The target is the Putative pre-16S rRNA nuclease from Planctomycetota (the sequence may be one domain of it), and the binder is a nanobody.

Target sequence: MRYLGIDLGSKRIGLALGDAKGLVTPLKVLTAGASMERNAHLVLEVADEYGADEIVIGLPLNMDDTEGPQARPSRQLAEAIHQLGGPPVHLHDERLSSHAADARLRERDLTRGQKKTRQDALAAQCILQSFVEHKNESTT

Starting nanobody: EVQLVESGGGLVQAGGSLRLSCVASGISYNLYSMAWYRQPPGNERDWVATILIRTTYYADSVKGRFTVSRDNAKNTLYLQMNSLEPEDTATYYCWDPLGDIWGQGTLVTVSS

The two are predicted to dock like this:
Amino acid sequence: MRYLGIDLGSKRIGLALGDAKGLVTPLKVLTAGASMERNAHLVLEVADEYGADEIVIGLPLNMDDTEGPQARPSRQLAEAIHQLGGPPVHLHDERLSSHAADARLRERDLTRGQKKTRQDALAAQCILQSFVEHKNESTT
Amino acid sequence: EVQLVESGGGLVQAGGSLRLSCVASGISYNLYSMAWYRQPPGNERDWVATILIRTTYYADSVKGRFTVSRDNAKNTLYLQMNSLEPEDTATYYCWDPLGDIWGQGTLVTVSS
Repeated sequence: MRYLGIDLGSKRIGLALGDAKGLVTPLKVLTAGASMERNAHLVLEVADEYGADEIVIGLPLNMDDTEGPQARPSRQLAEAIHQLGGPPVHLHDERLSSHAADARLRERDLTRGQKKTRQDALAAQCILQSFVEHKNESTT
Repeated sequence: EVQLVESGGGLVQAGGSLRLSCVASGISYNLYSMAWYRQPPGNERDWVATILIRTTYYADSVKGRFTVSRDNAKNTLYLQMNSLEPEDTATYYCWDPLGDIWGQGTLVTVSS
């Protein structure tokens, strides 16, 4: 079972790849398209290329369990994938912020552009790692 | 840059068949992740089908009647349309989501 993890941003889409054994790695960053329809096609291309069986999209929630400003785009992307008949999509509660990834990148003295690109991929990795760990606990 | 040119549209009677082509031109272009859309007269574009490396997806309204295929040696994407209905009347477009490139469209008219 392979999973494609997604951190959807307004300008970039962070991607990570993982398996049921809990091996999760950052994969790449895509430029976000102008529509969720295009974004769904871009994501499905990567999922098909890497043989992902299921997709995990981060669902940003506020600390009071209400949805944050990026929750609606994440739900729209999930719906667009569903309308295309794509693989199962999980919306995974994400409260591990990009702050942790940004802190690690600041210590590496990277350029602002390099930090942002790596931050997006690391955020996707964190989302997918959390999902796989939760799913493995439920099945063991 | 990549250019997409659709052809093969025309007038066909209900129950008939038609094969559309989408030819891609450009340096090192491949047709691995492509889509077909259609725009009925006076309406918004509707998704028809998507072909990826291993998987092909179809809209429910065309499943079993339409088939997408490609010939990478000719840089050509095909849409085989069988059992055509008047509701299939539309301008058909091919689309490259990666480059966000649309063809000019080819008109299909299905008469009763």

Every structure and every effect on binding below is computed, not measured at the bench, so read them all as presumably reasonable guesses.

### p.Ile53Asn

Once p.Ile53Asn is made, the interaction with the target is predicted to be severely undermined. Binder residue 53 (counting straight along the chain) sits in CDR2, the second binding loop. In the starting design, Ile53 packs against the target's Glu49, and its backbone hydrogen-bonds to the target's Asp48. With Asn53 the model finds no placement it trusts, so there are no new contacts to read. A likely reason is that Asn is polar but uncharged: it gives up Ile's greasy surface without offering a charge to the acidic Glu49. The substitution is dropped.

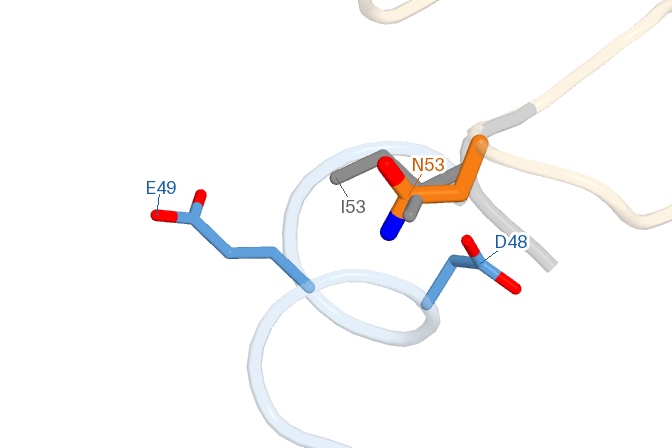
Close-up of p.Ile53Asn laid onto the earlier design's pose, with the old side chain in gray, the new one in orange, and the target's Asp48 and Glu49 in blue. Each close-up shows one of several predicted models, with close polar atoms joined by dashes; only those that persist from model to model count as bonds in the text.

### p.Thr50Ala

Now, when it comes to p.Thr50Ala, predicted binding to the target gets much worse. Thr50, also in CDR2, hydrogen-bonds to the target's His41 and packs against it. Ala50 leaves the model without a dependable pose. Ala has no hydroxyl, so it cannot make that side-chain hydrogen bond, and this probably accounts for at least part of the loss. Thr50 stays.

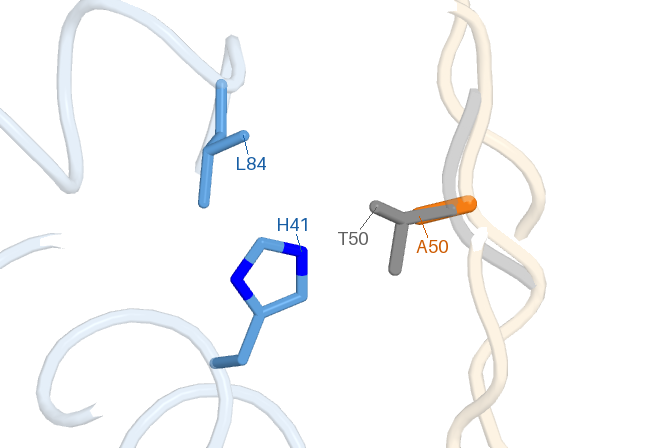
Close-up of p.Thr50Ala laid onto the earlier design's pose, with the target's His41 and Leu84.

### p.Ile53Leu/p.Arg54Lys

Next to the best design so far, the p.Ile53Leu/p.Arg54Lys variant is predicted to bind the target far worse. These CDR2 neighbors both start with backbone hydrogen bonds to the target's Asp48. Ile53 also packs on Glu49, while the Arg54 side chain packs on Asp48 and hydrogen-bonds to its backbone. The mutant has no reliable pose. Both swaps look mild, since Leu is still greasy and Lys still positive, so this part of the loop may be sensitive to side-chain shape. The pair can't be split into separate effects, and neither substitution is kept.

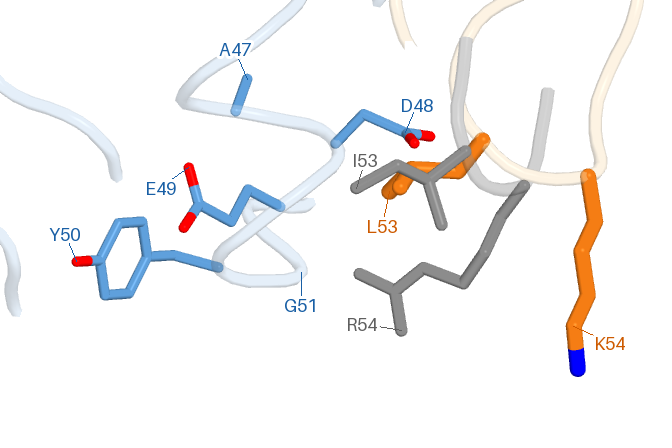
Close-up of p.Ile53Leu/p.Arg54Lys laid onto the earlier design's pose, with the target's Ala47, Asp48, Glu49, Tyr50 and Gly51.

### p.Ala35Tyr/p.Arg54Phe

Annotation for the binder: p.Ala35Tyr/p.Arg54Phe makes it bind the target worse, by prediction. Ala35, in CDR1, only grazes the target's His41, while Arg54 has the Asp48 contacts described above. The model can't place the mutant with confidence. Phe54 removes a positive charge beside an acidic residue, and Tyr35 adds bulk where there was very little; either could hurt, and this mutant can't say which does. Ala35 and Arg54 remain.

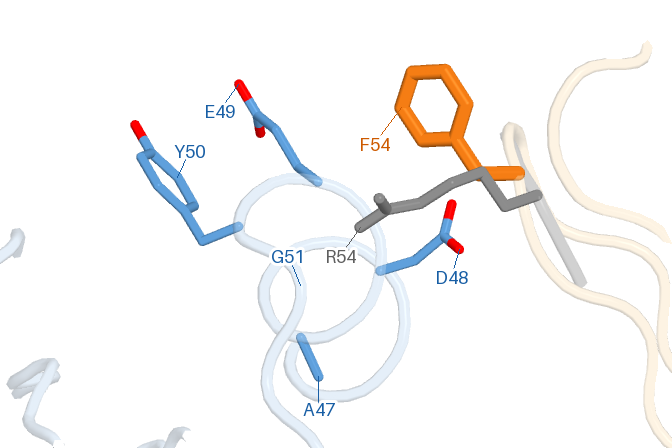
Close-up of p.Arg54Phe, with the target's Ala47, Asp48, Glu49, Tyr50 and Gly51.

### p.Gly99Tyr

Once p.Gly99Tyr is made, the interaction with the target is predicted to be strengthened. Residue 99 lies in CDR3, the third binding loop. Gly99 just brushes the target's Arg38, and Tyr99 does no more than that. The contacts therefore don't explain the gain. Tyr99 is carried forward into the best design so far.

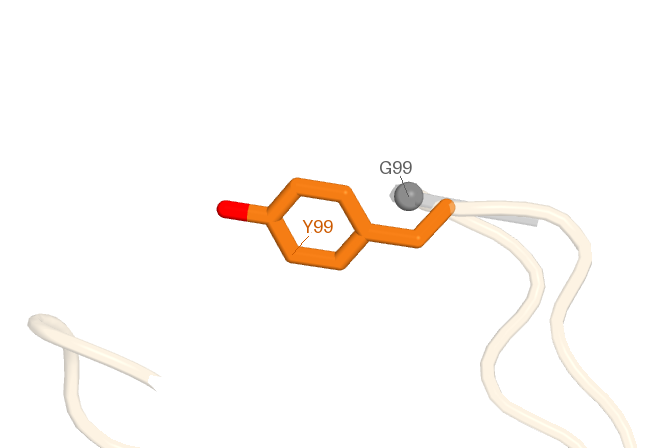
Close-up of p.Gly99Tyr, with no target residue near enough to be drawn.

### p.Trp95Lys

Now, when it comes to p.Trp95Lys, predicted binding to the target gets much worse. Trp95, in CDR3, packs across the target's Glu37, Arg38 and His41. With Lys95 no trustworthy pose remains. Lys lacks the broad aromatic surface, and its positive charge would sit near Arg38, which is also positive; both plausibly count against it. Trp95 stays.

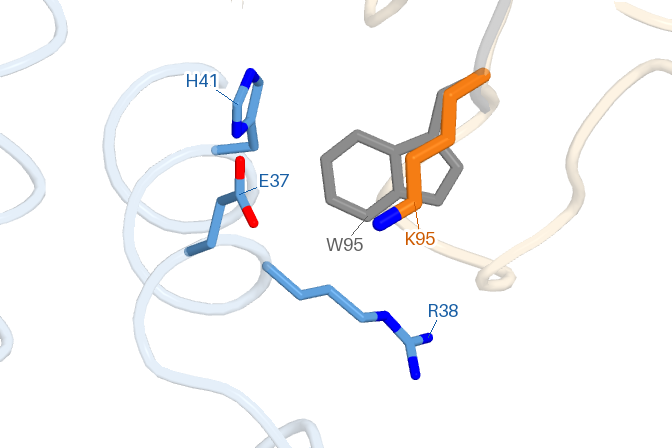
Close-up of p.Trp95Lys laid onto the earlier design's pose, with the target's Glu37, Arg38 and His41.

### p.Leu52Tyr/p.Ile53Met

Next to the best design so far, the p.Leu52Tyr/p.Ile53Met variant is predicted to bind the target far worse. Leu52, in CDR2, packs on the target's Leu44, Glu45 and Asp48; Ile53 has its packing on Glu49 and its backbone bond to Asp48. The mutant gives no pose worth reading. Tyr is larger than Leu and may not fit the same space, but Met53 changes at the same time, so the blame can't be assigned yet. Neither goes forward.

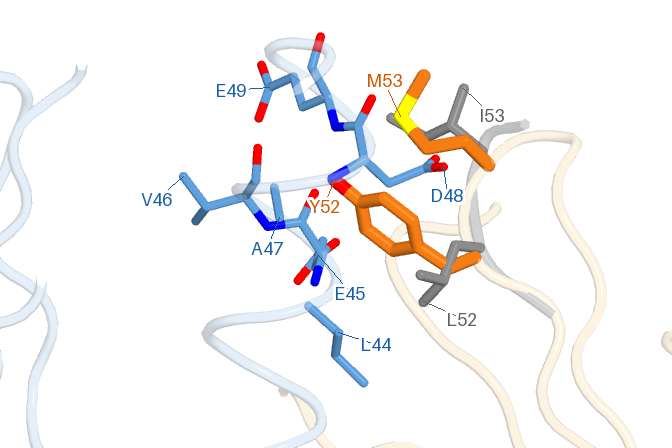
Close-up of p.Leu52Tyr/p.Ile53Met laid onto the earlier design's pose, with the target's Leu44, Glu45, Val46, Ala47, Asp48 and Glu49.

### p.Thr50Gln/p.Tyr57His

Annotation for the binder: p.Thr50Gln/p.Tyr57His makes it bind the target much worse, by prediction. Thr50 holds His41 through a hydrogen bond and packing, and Tyr57, at the far end of CDR2, packs on the target's Gly85 and Gly86. Neither new residue has a contact the model stands behind. Gln can still hydrogen-bond, but it is longer than Thr, so size may be the trouble at 50. The effect of His57 remains unseparated. Both originals are retained.

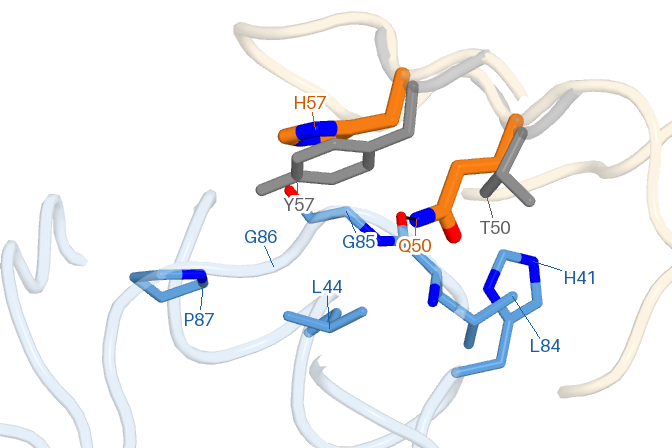
Close-up of p.Thr50Gln/p.Tyr57His, with the target's His41, Leu44, Leu84, Gly85, Gly86 and Pro87.

### p.Ser33His/p.Tyr57Val

Once p.Ser33His/p.Tyr57Val is made, the interaction with the target is predicted to be undermined. This time the pose is readable. Ser33, in CDR1, packs only on the target's Glu45; His33 packs on both His41 and Glu45 and hydrogen-bonds to Glu45. Val57 keeps the packing on Gly85 but loses Gly86. Elsewhere, the binder's Tyr37 gains a hydrogen bond to His41 while Thr50 loses its own. The new contacts at 33 evidently don't make up for the rest, perhaps because Val is smaller than Tyr and covers less of the glycine loop. Neither substitution is adopted.

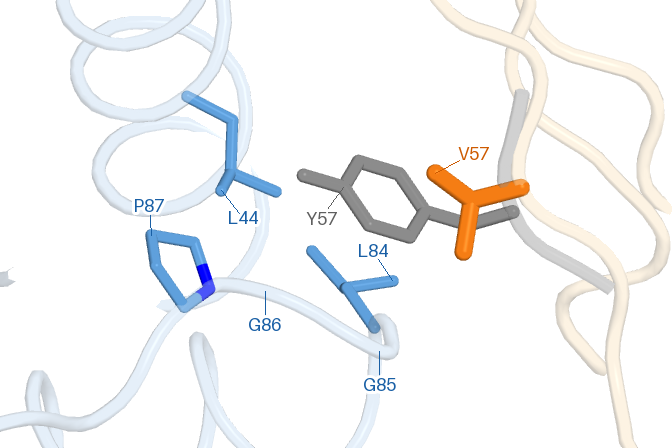
Close-up of p.Tyr57Val, with the target's Leu44, Leu84, Gly85, Gly86 and Pro87.

### p.Leu52Gly/p.Tyr57Lys

Now, when it comes to p.Leu52Gly/p.Tyr57Lys, predicted binding to the target gets much worse. Leu52 starts out packed on Leu44, Glu45 and Asp48, and Tyr57 on Gly85 and Gly86. The model has no firm pose for the mutant. Gly52 has no side chain to fill the space, and Lys57 swaps an aromatic ring for a flexible charged chain, so each is a plausible culprit. Leu52 and Tyr57 stay.

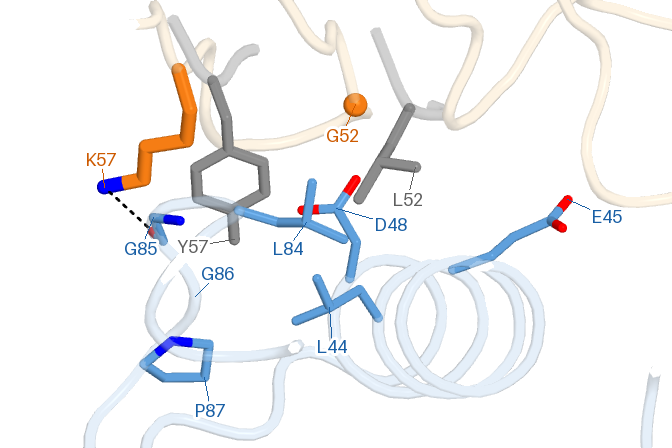
Close-up of p.Leu52Gly/p.Tyr57Lys, with the target's Leu44, Glu45, Asp48, Leu84, Gly85, Gly86 and Pro87.

### p.Ile53Arg

Next to the best design so far, the p.Ile53Arg variant is predicted to bind the target better. Arg53 keeps the backbone hydrogen bond to Asp48 and the packing on Glu49, and adds salt bridges to the target's Glu45 and Glu49. Tyr57 also picks up packing on Leu84, while Trp95 loses Glu37. The likely reason is charge: a positive side chain among acidic residues, which neutral Asn53 couldn't provide. Arg53 joins Tyr99 in the best design so far.

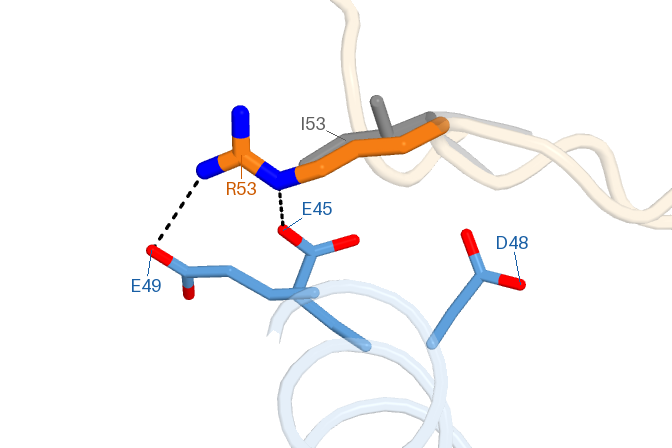
Close-up of p.Ile53Arg, with the target's Glu45, Asp48 and Glu49.

### p.Ser33Ala

Annotation for the binder: p.Ser33Ala makes it bind the target worse, by prediction. Ser33 packs on Glu45, and so does Ala33. The substitution removes only a small hydroxyl, and no hydrogen bond from it to the target was listed among the contacts, so they don't explain the drop. Ser33 is kept.

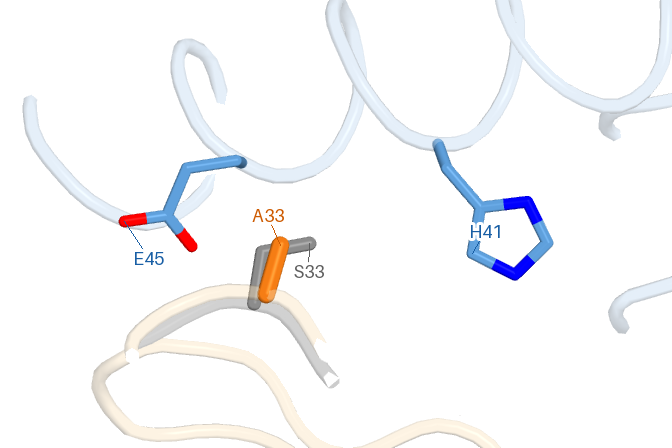
Close-up of p.Ser33Ala, with the target's His41 and Glu45.

### p.Pro97Ile

Once p.Pro97Ile is made, the interaction with the target is predicted to be preserved, about as it is in the best design so far. Pro97, in CDR3, hydrogen-bonds to Arg38 through its backbone and packs on His41, and Ile97 does both. Around it, Tyr37 gains packing on His41 and Leu98 on Glu45, while Ser33 loses Glu45 and Arg53 loses its salt bridge to Glu45 and its packing on Glu49. One nonpolar side chain seems able to stand in for the other here. With no clear gain, Pro97 remains.

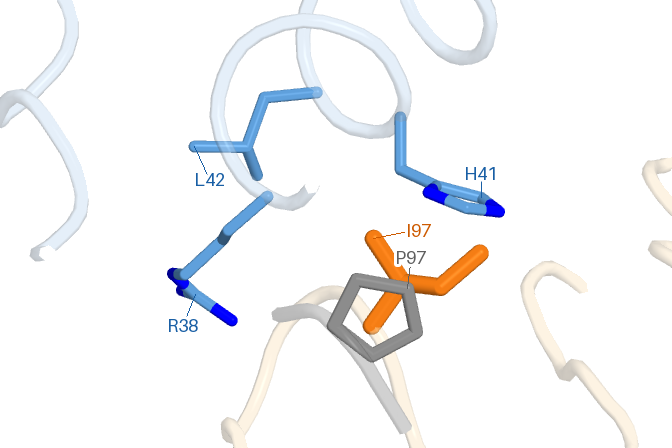
Close-up of p.Pro97Ile, with the target's Arg38, His41 and Leu42.

### p.Leu52Ile

Now, when it comes to p.Leu52Ile, predicted binding to the target gets much worse. Leu52 packs on Leu44, Glu45 and Asp48, but with Ile52 the model can't settle on a pose. The two side chains are equally greasy and the same size, differing only in where they branch, so shape is the likely issue. Leu52 stays.

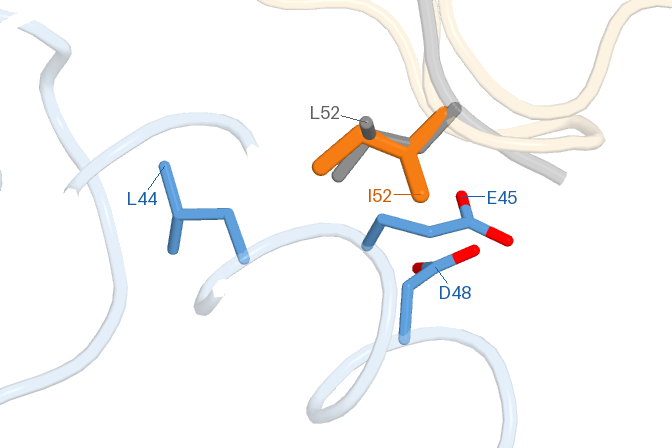
Close-up of p.Leu52Ile laid onto the earlier design's pose, with the target's Leu44, Glu45 and Asp48.

### p.Pro97Asp

Next to the best design so far, the p.Pro97Asp variant is predicted to bind the target far worse. The starting contacts are the backbone bond to Arg38 and the packing on His41, and no dependable pose shows what Asp97 does instead. Since Ile97 is tolerated, the trouble probably lies in putting a charged, polar side chain where a nonpolar one packs. Asp97 is rejected.

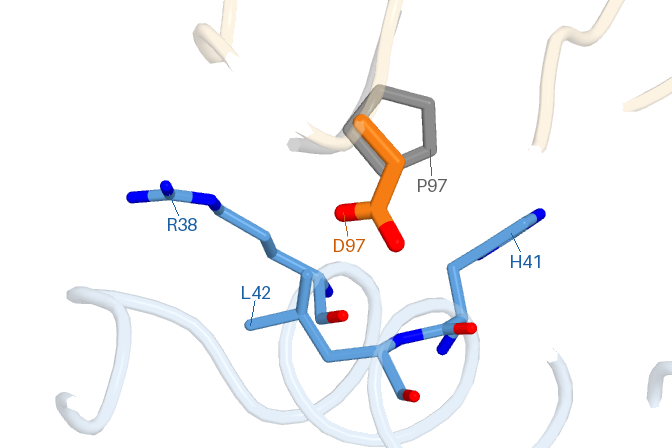
Close-up of p.Pro97Asp laid onto the earlier design's pose, with the target's Arg38, His41 and Leu42.

### p.Ser33Met

Annotation for the binder: p.Ser33Met makes it bind the target worse, by prediction. Ser33 touches only Glu45, whereas Met33 packs on His41, Leu42 and Glu45. More contact, then, doesn't mean better predicted binding. The contacts give no reason for the loss, though Met's extra bulk may come at a cost. Ser33 holds its place.

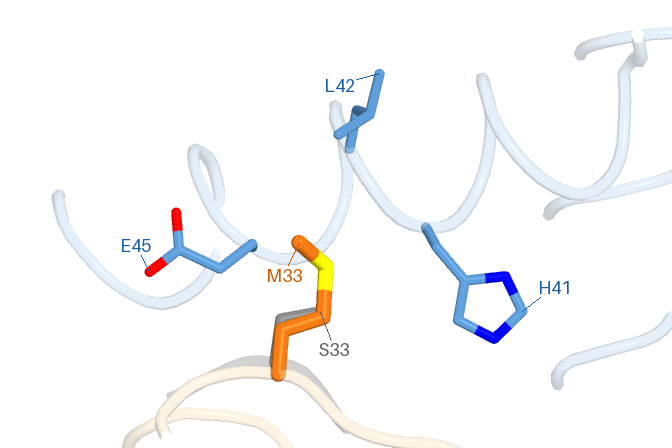
Close-up of p.Ser33Met, with the target's His41, Leu42 and Glu45.

### p.Leu52Tyr

Once p.Leu52Tyr is made, the interaction with the target is predicted to be severely undermined. This is the earlier Tyr52 without Met53, now tried beside Arg53. Again Leu52's packing on Leu44, Glu45 and Asp48 gives way to no credible pose. Tyr52 is thus enough for a large loss by itself, probably through its size, while Met53's share in the earlier pair stays unknown. Leu52 is retained.

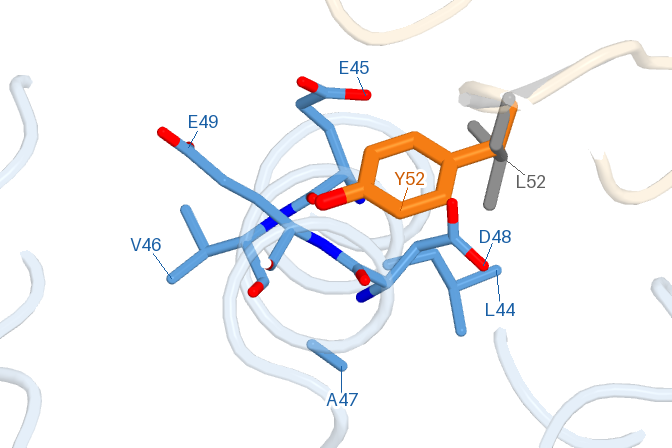
Close-up of p.Leu52Tyr laid onto the earlier design's pose, with the target's Leu44, Glu45, Val46, Ala47, Asp48 and Glu49.

### p.Leu98Arg/p.Tyr99Thr

Now, when it comes to p.Leu98Arg/p.Tyr99Thr, predicted binding to the target gets better. Both residues are in CDR3. Arg98 keeps the backbone hydrogen bond that Leu98 makes to Arg38 and adds packing on Glu45; Thr99, like Tyr99, only skims Arg38. Meanwhile Arg53 loses its salt bridges to Glu45 and Glu49 and its packing on Glu49. A positive side chain near acidic Glu45 is a reasonable guess at the benefit, but the two substitutions come together and can't be credited separately. Both are carried forward.

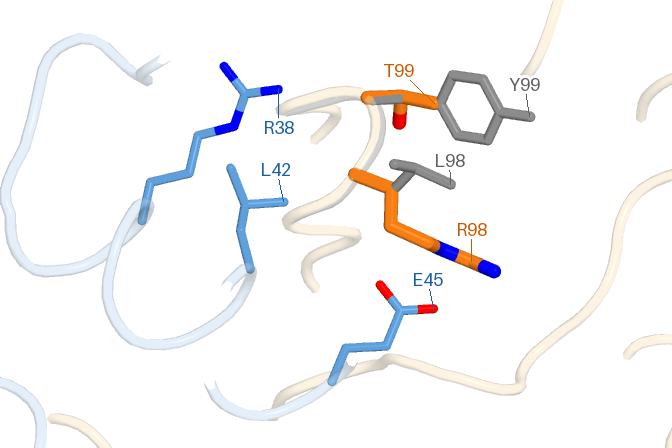
Close-up of p.Leu98Arg/p.Tyr99Thr, with the target's Arg38, Leu42 and Glu45.

### The best design overall

This last mutant is the best of all, and its predicted binding is far better than the starting design's. It differs from the start by p.Ile53Arg, p.Leu98Arg and p.Gly99Thr.

Final nanobody: EVQLVESGGGLVQAGGSLRLSCVASGISYNLYSMAWYRQPPGNERDWVATILRRTTYYADSVKGRFTVSRDNAKNTLYLQMNSLEPEDTATYYCWDPRTDIWGQGTLVTVSS

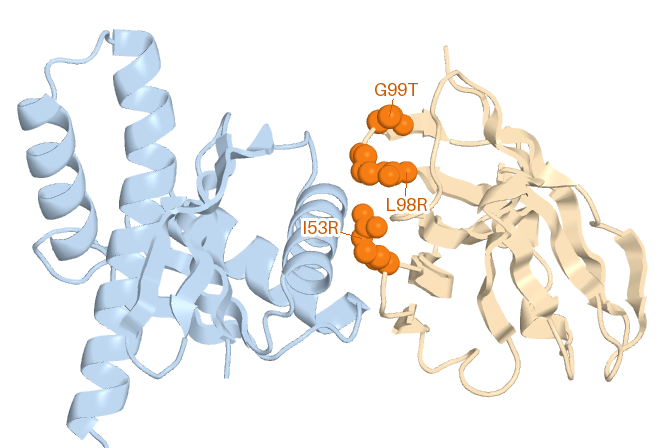
The whole final complex, with the target in pale blue, the binder in pale orange, and the side chains that differ from the start as orange spheres.

### What this target wants from a binder

The predictions favor a CDR2 that fits closely against the target's acidic stretch, Glu45 to Glu49. Position 52 wants Leu itself: Ile and Tyr each bring a large predicted loss alone, and Gly does in a pair. Position 50 wants Thr, small and able to hydrogen-bond to His41; Ala fails alone, and the longer Gln fails in a pair. Position 53 does best with Arg, whose charge suits the acidic surroundings, although its salt bridges are absent from the final model. Avoid Asn there. Arg54 is best left alone, but both of its replacements were tried in pairs, so that advice is tentative, as is keeping Tyr57 against the glycine loop.

In CDR3, position 95 favors a broad aromatic, Trp, over Lys beside Arg38 and His41. Position 97 favors a nonpolar residue, Pro or Ile, and not Asp. Arg98 with Thr99 is a favorable pair whose shares are unknown, and Tyr99 also improves on Gly99 for reasons the contacts don't show. In CDR1, keep Ser33: Ala and Met are both predicted to be worse, even though Met touches more of the target. Thr55 and Asp100 also make contacts, but neither was varied, so their importance remains open.